User: The target is a DNA-binding MarR family transcriptional regulator from Paenibacillus.

Target sequence: METEQAVLEQMEETSRRIMRKLVSYGKYVDRRFSGSQVSALQTIEFYGSLKVSQLAECLSLSSSAVTLLCDKLIHNGYLQRERSLDDRRVVCLVITPLGKEMLQQLLDKEKEVISRWLTGISLDEMKQFSNTLHRIRENVKKL

Starting minibinder: SLARRLREFFRRVREESRRVYGPNAPLTPFQRAAVADKVAKRSGNSRNSFFYALLEFFMSLLE

The predicted pose of the binder on its target:
């Protein structure tokens, strides 16, 4: 008979192996971008457009660091500066169609990996797993 | 308890995410996984730290 401790040890070893593969794959997907570049594009896409000062606040970076980061994204065609229609002295950062495409490719690749890992797992098994995750989340909230 | 240790682990992951990516940056599940892996590796005496990291990844998919 397995003890609870023995089961938890097996889960930890399995989880370590899965996490190793998750991180390895994440490095492959992200090698064309730094993590800060991905975060900047996602943040601008989420809000639509942002001034450099607003993006700096979101990312907890200095305005000069954000300017350098954004200059690289603009050079590669993923981001552009636009003047505000309401005040031509205001310059905002806007993600380009190419930038949206690259971000979407990254997100689609992540979905593909997750789908591949679920091969052979029935819908009923996935529902049970989801229910277990929800119960764990509720237990964590009660504390 | 297990639930309390999970909550503490998730708090550490959120703190590390804010330090690396900023407080309001939306992250992909794989970016969250990378941060959780770093936190798990730093938890040298915790035998369940990688299990907690994997839970973070799957729970982020529910958000």
């Amino acid at each position: 008979m397995e003890t609870e401790q023995a089961v938890l040890e097996q889960m930890e070893e399995t989880s370590r192996r899965i996490m190793r593969k998750l991180v390895s794959y994440g490095k492959y997907v992200d090698r064309r971008f730094s993590g800060s570049q991905v975060s900047a594009l996602q943040t601008i896409e989420f809000y639509g457009s942002l001034k450099v000062s607003q993006l700096a606040e979101c990312l907890s970076l200095s305005s000069s660091a954000v300017t350098l980061l954004c200059d690289k994204l603009i050079h590669n065609g993923y981001l552009q500066r636009e003047r505000s229609l309401d005040d031509r002295r205001v310059v905002c950062l806007v993600i380009t169609p190419l930038g949206k495409e690259m971000l979407q490719q990254l997100l689609d690749k992540e979905k593909e990996v997750i789908s591949r890992w679920l091969t052979g797992i029935s819908l009923d098994e996935m529902k049970q797993f989801s229910n277990t995750l929800h119960r764990i989340r509720e237990n964590v909230k009660k504390l | 308890s297990l639930a309390r240790r999970l909550r503490e682990f998730f708090r550490r992951v959120r703190e590390e995410s804010r330090r690396v990516y900023g407080p309001n940056a939306p992250l992909t599940p794989f970016q969250r996984a990378a941060v959780a892996d770093k936190v798990a590796k730093r938890s040298g005496n915790s035998r369940n730290s990688f299990f907690y990291a994997l839970l973070e990844f799957f729970m982020s998919l529910l958000e």

Expert: Every structure and outcome here reflects how a prediction model sees the interface, and none is a laboratory measurement.

User: Is the D37Y mutant worth pursuing for binding?

Expert: Yes, it is predicted to bind better. In the binder's second helix, D37 rests only against the target's V23, whereas tyrosine also reaches M19 and R20. An aromatic ring probably covers this largely nonpolar patch better than a short, charged side chain, although the binder's F50 loses contact with M19. D37Y becomes part of the parent sequence, the best design so far.

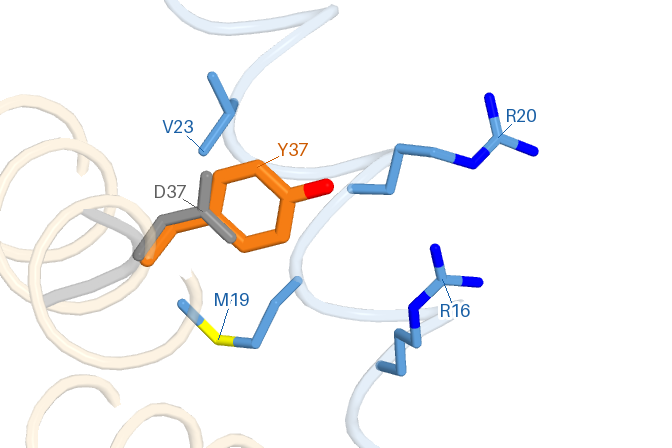
D37Y beside target R16, M19, R20 and V23, with the old side chain gray, the new one orange and target residues blue. Throughout, dashed lines are the polar contacts of just the one model drawn; the description keeps to bonds found in a majority of the models.

User: Should L61A be avoided?

Expert: Yes, predicted binding drops. L61, in the binder's third helix, lies against the target's I114, which alanine hardly reaches. The neighboring L62 also loses its contact with target L133. This end of the helix seems to need a longer hydrophobic side chain, so L61 stays.

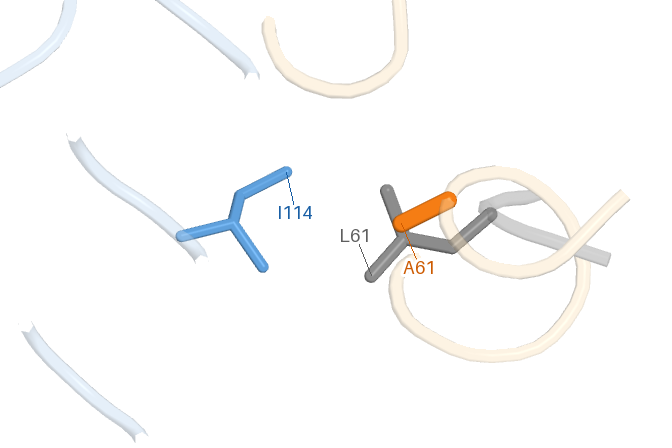
L61A beside target I114.

User: Would the P26R mutant outcompete the parent sequence for the target?

Expert: Yes, the predictions suggest it would. P26, in the loop after the binder's first helix, sits against target Q42 and T43. Arginine keeps those contacts, extends to F46 and forms backbone hydrogen bonds to S39 and T43. Nearby, the binder's A25 and F30 gain backbone hydrogen bonds to target C58 and E110, respectively. Removing proline frees a backbone NH and relaxes the loop's geometry, which may help it settle. P26R is kept.

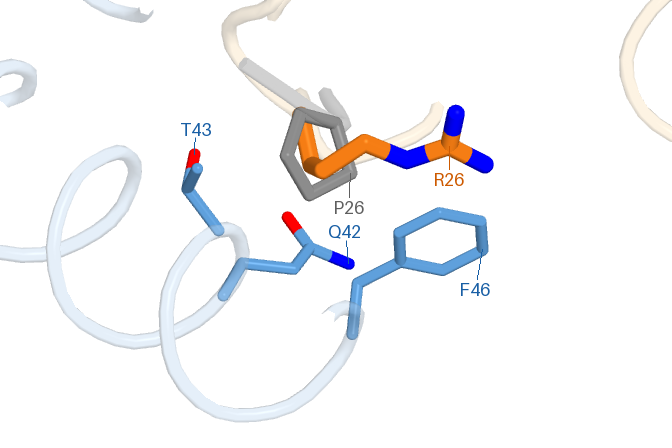
P26R beside target Q42, T43 and F46.

User: True or false: the T28D/F57Y/M59Q mutant binds the target less tightly than the parent sequence does.

Expert: True, it is predicted to bind far less tightly. In the binder's loop, T28 contacts target L107 and hydrogen-bonds to E110. Aspartate loses both interactions and may be repelled by that glutamate. In the third helix, Y57 gains a hydrogen bond to E110 but leaves target I114, while Q59 gives up target I136 and hydrogen-bonds to L133 and R137. The binder's F30 also separates from V113 and I114. The new polar contacts apparently cannot replace the lost packing, though no single change can be blamed. None is kept.

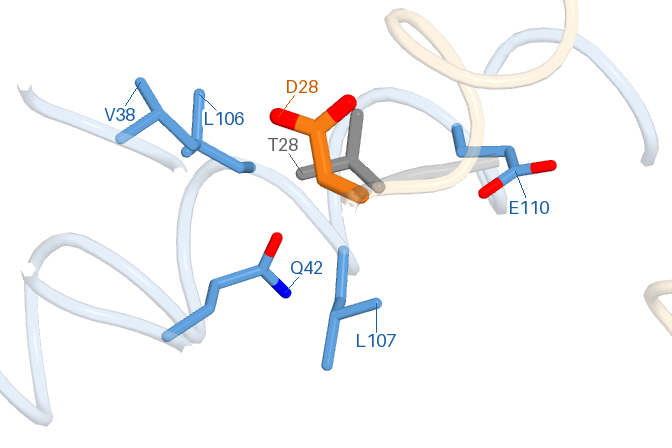
T28D beside target V38, Q42, L106, L107 and E110.

User: I'm deciding whether to order the R4Y/R26M mutant. Does it bind better or worse than the parent sequence?

Expert: Neither, predicted binding is about the same. Y4, in the binder's first helix, leans on target L143, which arginine only grazes. M26 retains the packing and backbone hydrogen bonds of R26. This suggests that position 26 contributes through its backbone and long side chain more than through charge, although the two changes could offset each other. The parent sequence stays as it is.

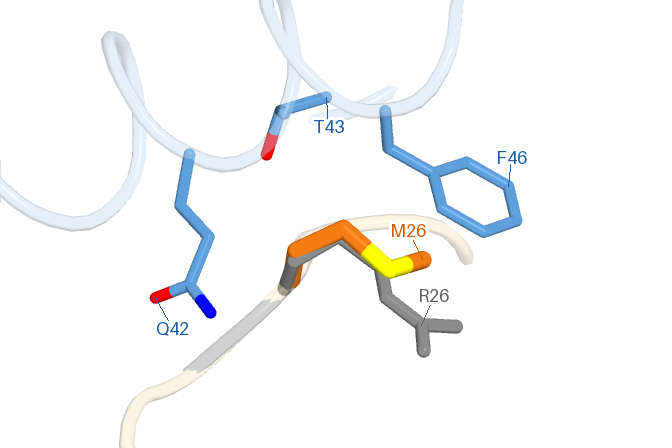
R26M beside target Q42, T43 and F46.

User: Is T28S/P29H worth pursuing?

Expert: Not for binding, which is essentially unchanged in the prediction. Serine at binder position 28 preserves the hydrogen bonds to target Q42 and E110 but loses threonine's packing against L107 and E110. At the start of the second helix, H29 adds a backbone hydrogen bond to E110 that proline, lacking an NH, cannot donate. The loss and gain may cancel, and neither change is adopted.

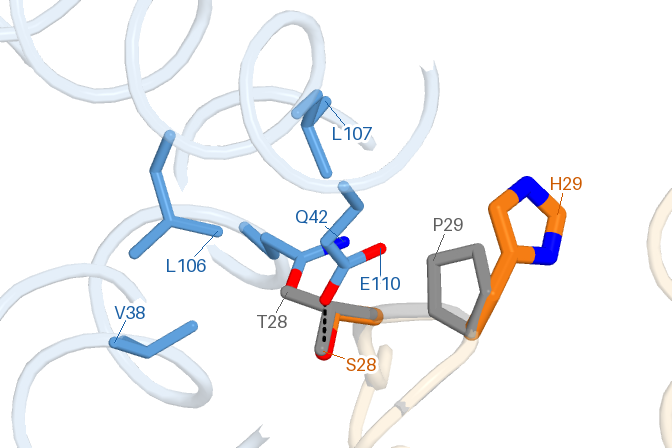
T28S and P29H beside target V38, Q42, L106, L107 and E110.

User: Should I steer clear of L6K/Y21I?

Expert: Yes, predicted binding falls sharply. Both positions are in the binder's first helix. L6 rests on target V140, but lysine finds no lasting contact, and the adjacent R7 loses V140 and its hydrogen bond to the backbone of L143. Y21 and its isoleucine replacement both only brush the target around S39. A charge at the hydrophobic V140 contact is the more obvious suspect, but Y21I may contribute too. Both are dropped.

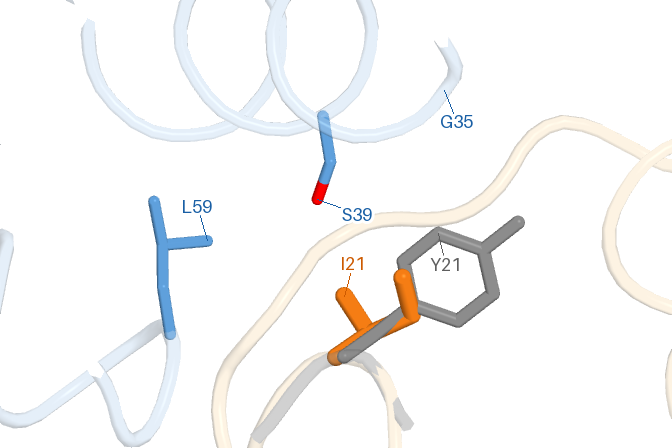
Y21I beside target G35, S39 and L59.

User: Would A33L/F57W beat the parent sequence in a competition for the target?

Expert: No, it is expected to lose. In the binder's second helix, L33 adds target M19 and V23 to alanine's contact with L22. In the third, W57 meets target L22 and I114 just as phenylalanine does. However, the binder's F30 loses target Y25, and L61 loses I114. Enlarging two side chains around L22 may crowd their neighbors out of place, so A33 and F57 remain.

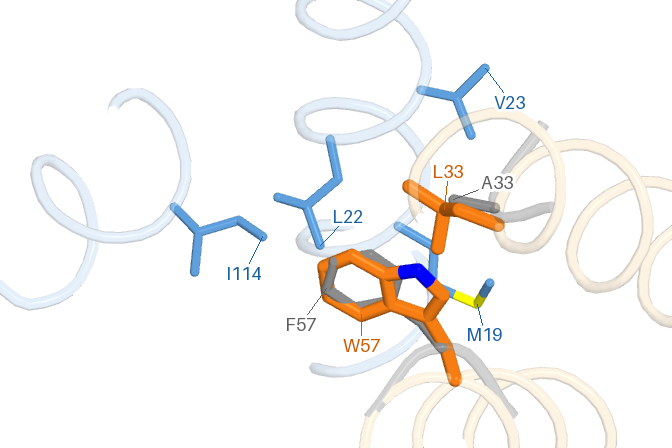
A33L and F57W beside target M19, L22, V23 and I114.

User: True or false: S49V/F51L weakens binding relative to the parent sequence.

Expert: False, it is predicted to bind more tightly. These residues begin the binder's third helix. Before and after, both form backbone hydrogen bonds to target E12, and position 51 lies against M11. The only new contact is a distant one, between binder A3 and target N139. Leucine may fit beside M11 more comfortably, but the contacts do not explain the gain or show which change supplies it. Both join the parent sequence.

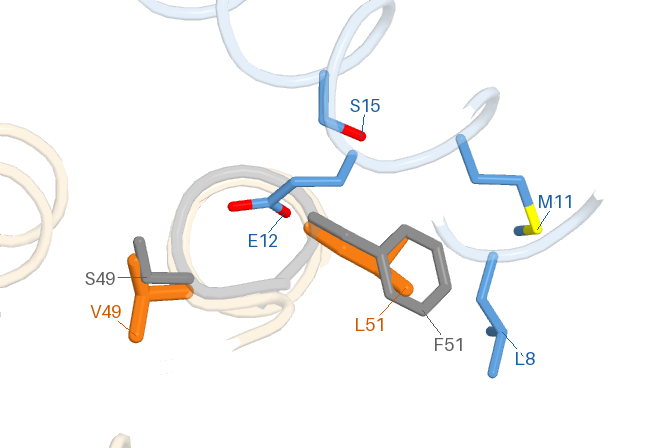
S49V and F51L beside target L8, M11, E12 and S15.

User: I'm considering ordering T28S on its own. Is it better or worse than the parent sequence?

Expert: Worse, with a drop in predicted binding. Serine still hydrogen-bonds to target Q42 and E110, but without threonine's methyl group it no longer packs against L107 and E110. The binder's F30 also loses its backbone hydrogen bond to E110. Both the hydroxyl and the methyl appear useful, and P29H may be what compensates in the earlier pair. T28 stays.

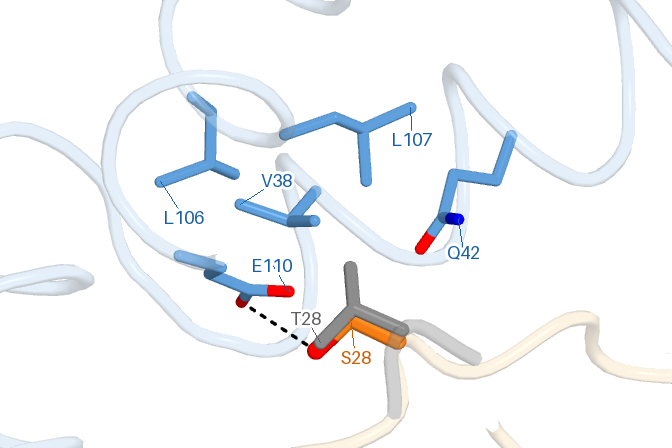
T28S beside target V38, Q42, L106, L107 and E110.

User: Is the A34R/L51A mutant a promising one for binding?

Expert: No, it is modelled as binding worse. R34, in the binder's second helix, keeps alanine's contact with target V23 and adds a hydrogen bond to that residue's backbone. A51 retains the backbone hydrogen bond to target E12 but is too short to reach M11. Losing that hydrophobic contact plausibly outweighs the added bond, though the changes are not separated. Neither is kept.

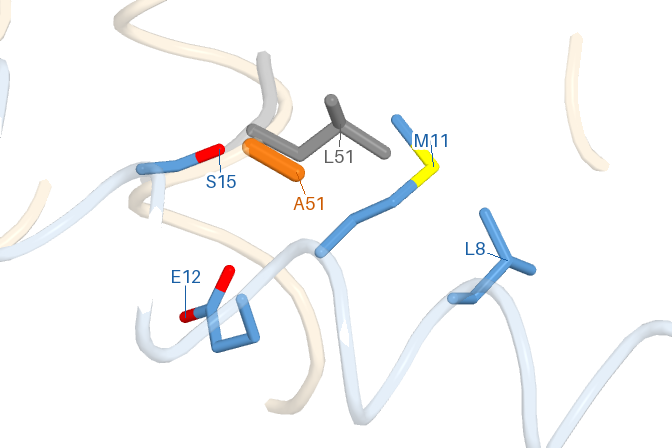
L51A beside target L8, M11, E12 and S15.

User: Is R7K/N24G/F58A one to avoid?

Expert: No, it boosts predicted binding. In the binder's first helix, K7 reproduces arginine's contacts with target V140 and L143. In the loop, G24 keeps the backbone hydrogen bond to target C58 while shedding asparagine's packing there. In the third helix, A58 still meets target F129 and L133 despite its smaller size. Binder F30 gains target V29, while A3 loses N139. A more flexible loop or reduced bulk may let the binder seat better, but the contacts single out no cause. All three are carried forward.

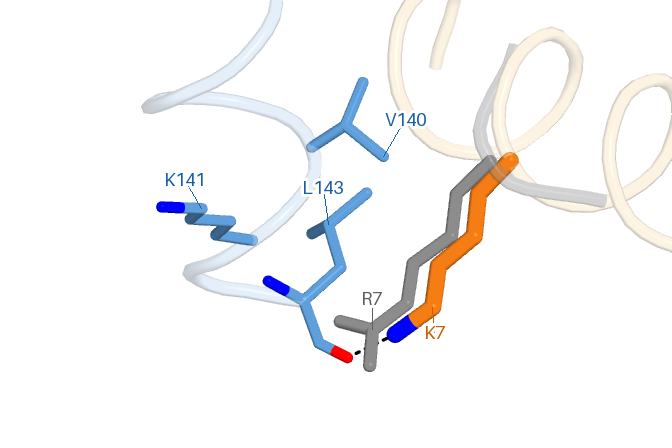
R7K beside target V140, K141 and L143.

User: Would P23H/L51G outcompete the parent sequence?

Expert: No, the parent sequence is predicted to win. In the binder's loop, P23 only skims the target, whereas histidine hydrogen-bonds to the backbone of target E57 and C58. G51 keeps its bond to target E12 but loses M11, and binder Y21 and F30 lose their contact with S39 and hydrogen bond to E110, respectively. Glycine also tends to destabilize helices. As with alanine, the result is consistent with position 51 needing a sizable hydrophobic side chain, though P23H could share the blame. Both are set aside.

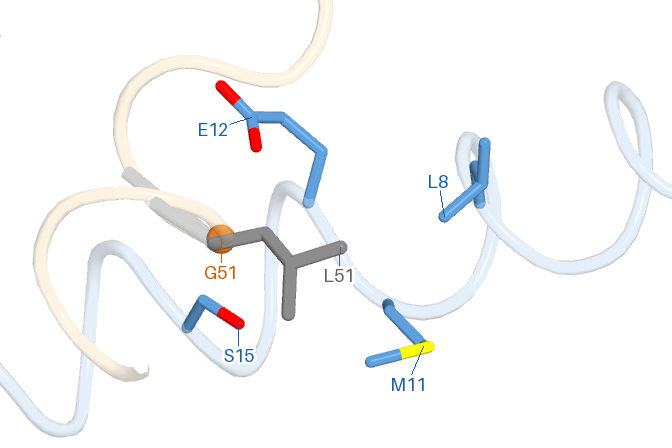
L51G beside target L8, M11, E12 and S15.

User: True or false: A25H/F30H binds less tightly than the parent sequence.

Expert: True, and the predicted loss is large. F30, in the binder's second helix, nestles among target L22, G26, V29, E110, V113 and I114. The more polar histidine keeps only G26 and shifts toward V23. In the loop, H25 reaches target S39 and L59, but the backbone hydrogen bonds from binder positions 24 and 25 to target C58 disappear. Emptying a mostly hydrophobic pocket and displacing the loop could each be costly. The parent sequence stands.

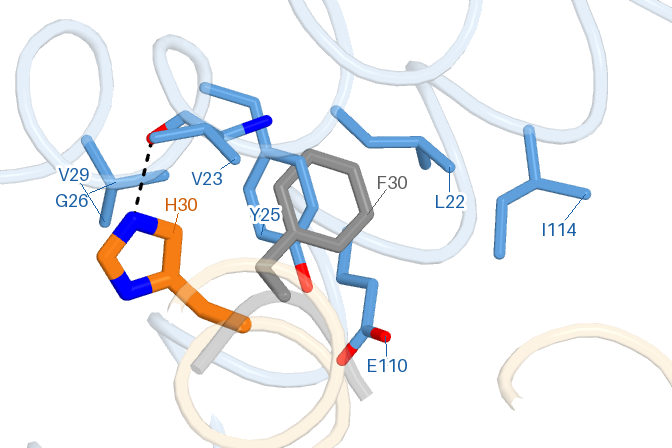
F30H beside target L22, V23, Y25, G26, V29, E110 and I114.

User: If I order F50V, should I expect better or worse binding than with the parent sequence?

Expert: Much worse, according to the prediction. Near the start of the binder's third helix, valine keeps phenylalanine's contacts with target E12, S15 and R16 and even adds M19, so the local contacts do not account for the drop. Elsewhere, binder F30 loses target G26 and V29, and Y37 loses R20. The broad ring may cover more surface and help position the second helix. F50 is retained.

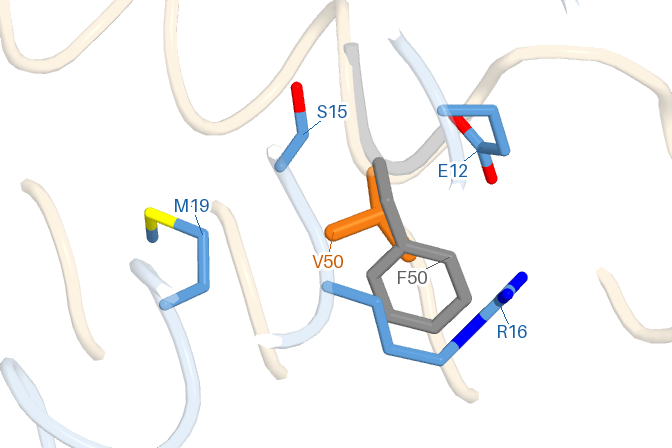
F50V beside target E12, S15, R16 and M19.

User: Is Y21F/A25F/Q31E worth pursuing for binding?

Expert: No, it is predicted to bind far worse. On the binder, Y21 touches target S39, A25 forms a backbone hydrogen bond with target C58, and Q31 hydrogen-bonds to the backbone of target G35. The replacements lose all of these, with F25 just brushing target L59. Unlike glutamine, a charged glutamate cannot donate a hydrogen bond to a backbone carbonyl. Binder G24 and R26 also lose contacts, suggesting that the whole loop shifts, though the responsible change is unclear. None is kept.

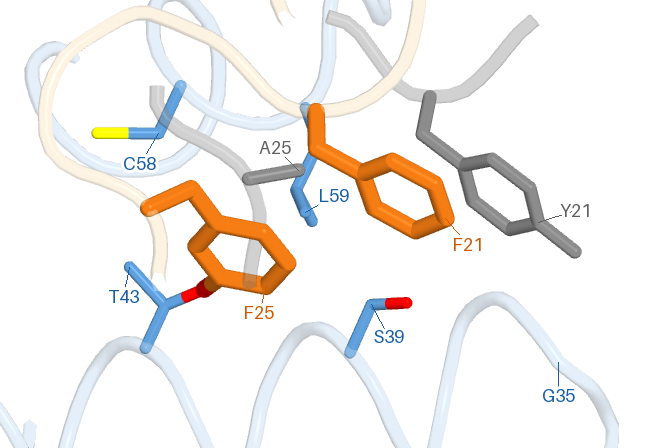
Y21F and A25F beside target G35, S39, T43, C58 and L59.

User: Which design comes out best overall?

Expert: It is the one carrying R7K/N24G/P26R/D37Y/S49V/F51L/F58A, which has a confidently modelled interface and is predicted to bind far better than the starting minibinder.

Its sequence: SLARRLKEFFRRVREESRRVYGPGARLTPFQRAAVAYKVAKRSGNSRNVFLYALLEFAMSLLE

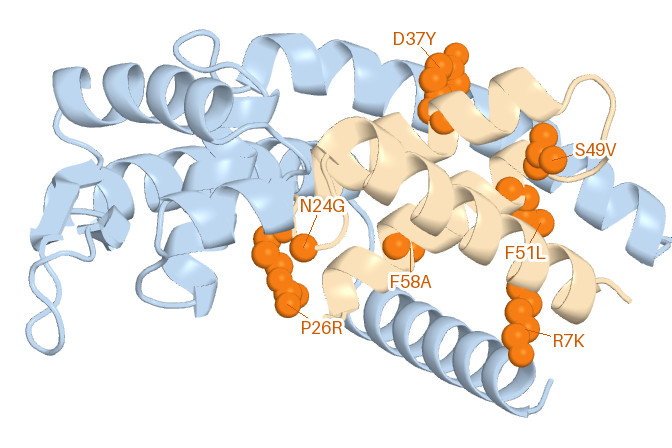
The final complex, with the target pale blue, the binder pale orange and side chains that differ from the start as orange spheres.

User: What does this target want from a binder?

Expert: The predictions favor well-fitted hydrophobic contacts and a loop held by backbone hydrogen bonds. Single changes support binder Y37 over target M19, R20 and V23, F50 against S15 and R16, and L61 against I114. Combined changes point, less certainly, to binder F30 in the pocket around target L22 and I114, F57 beside it, L6 on V140 and L51 on M11. Alanine suffices at binder position 58.

In the binder's loop, they favor small residues at 24 and 25 against target C58, a long side chain such as arginine or methionine at 26, and threonine at 28 to meet target L107 and E110.

They argue against shrinking binder positions 50, 51 or 61, enlarging 33 and 57 together, placing an acid beside target E110, and trading hydrophobic packing for extra hydrogen bonds.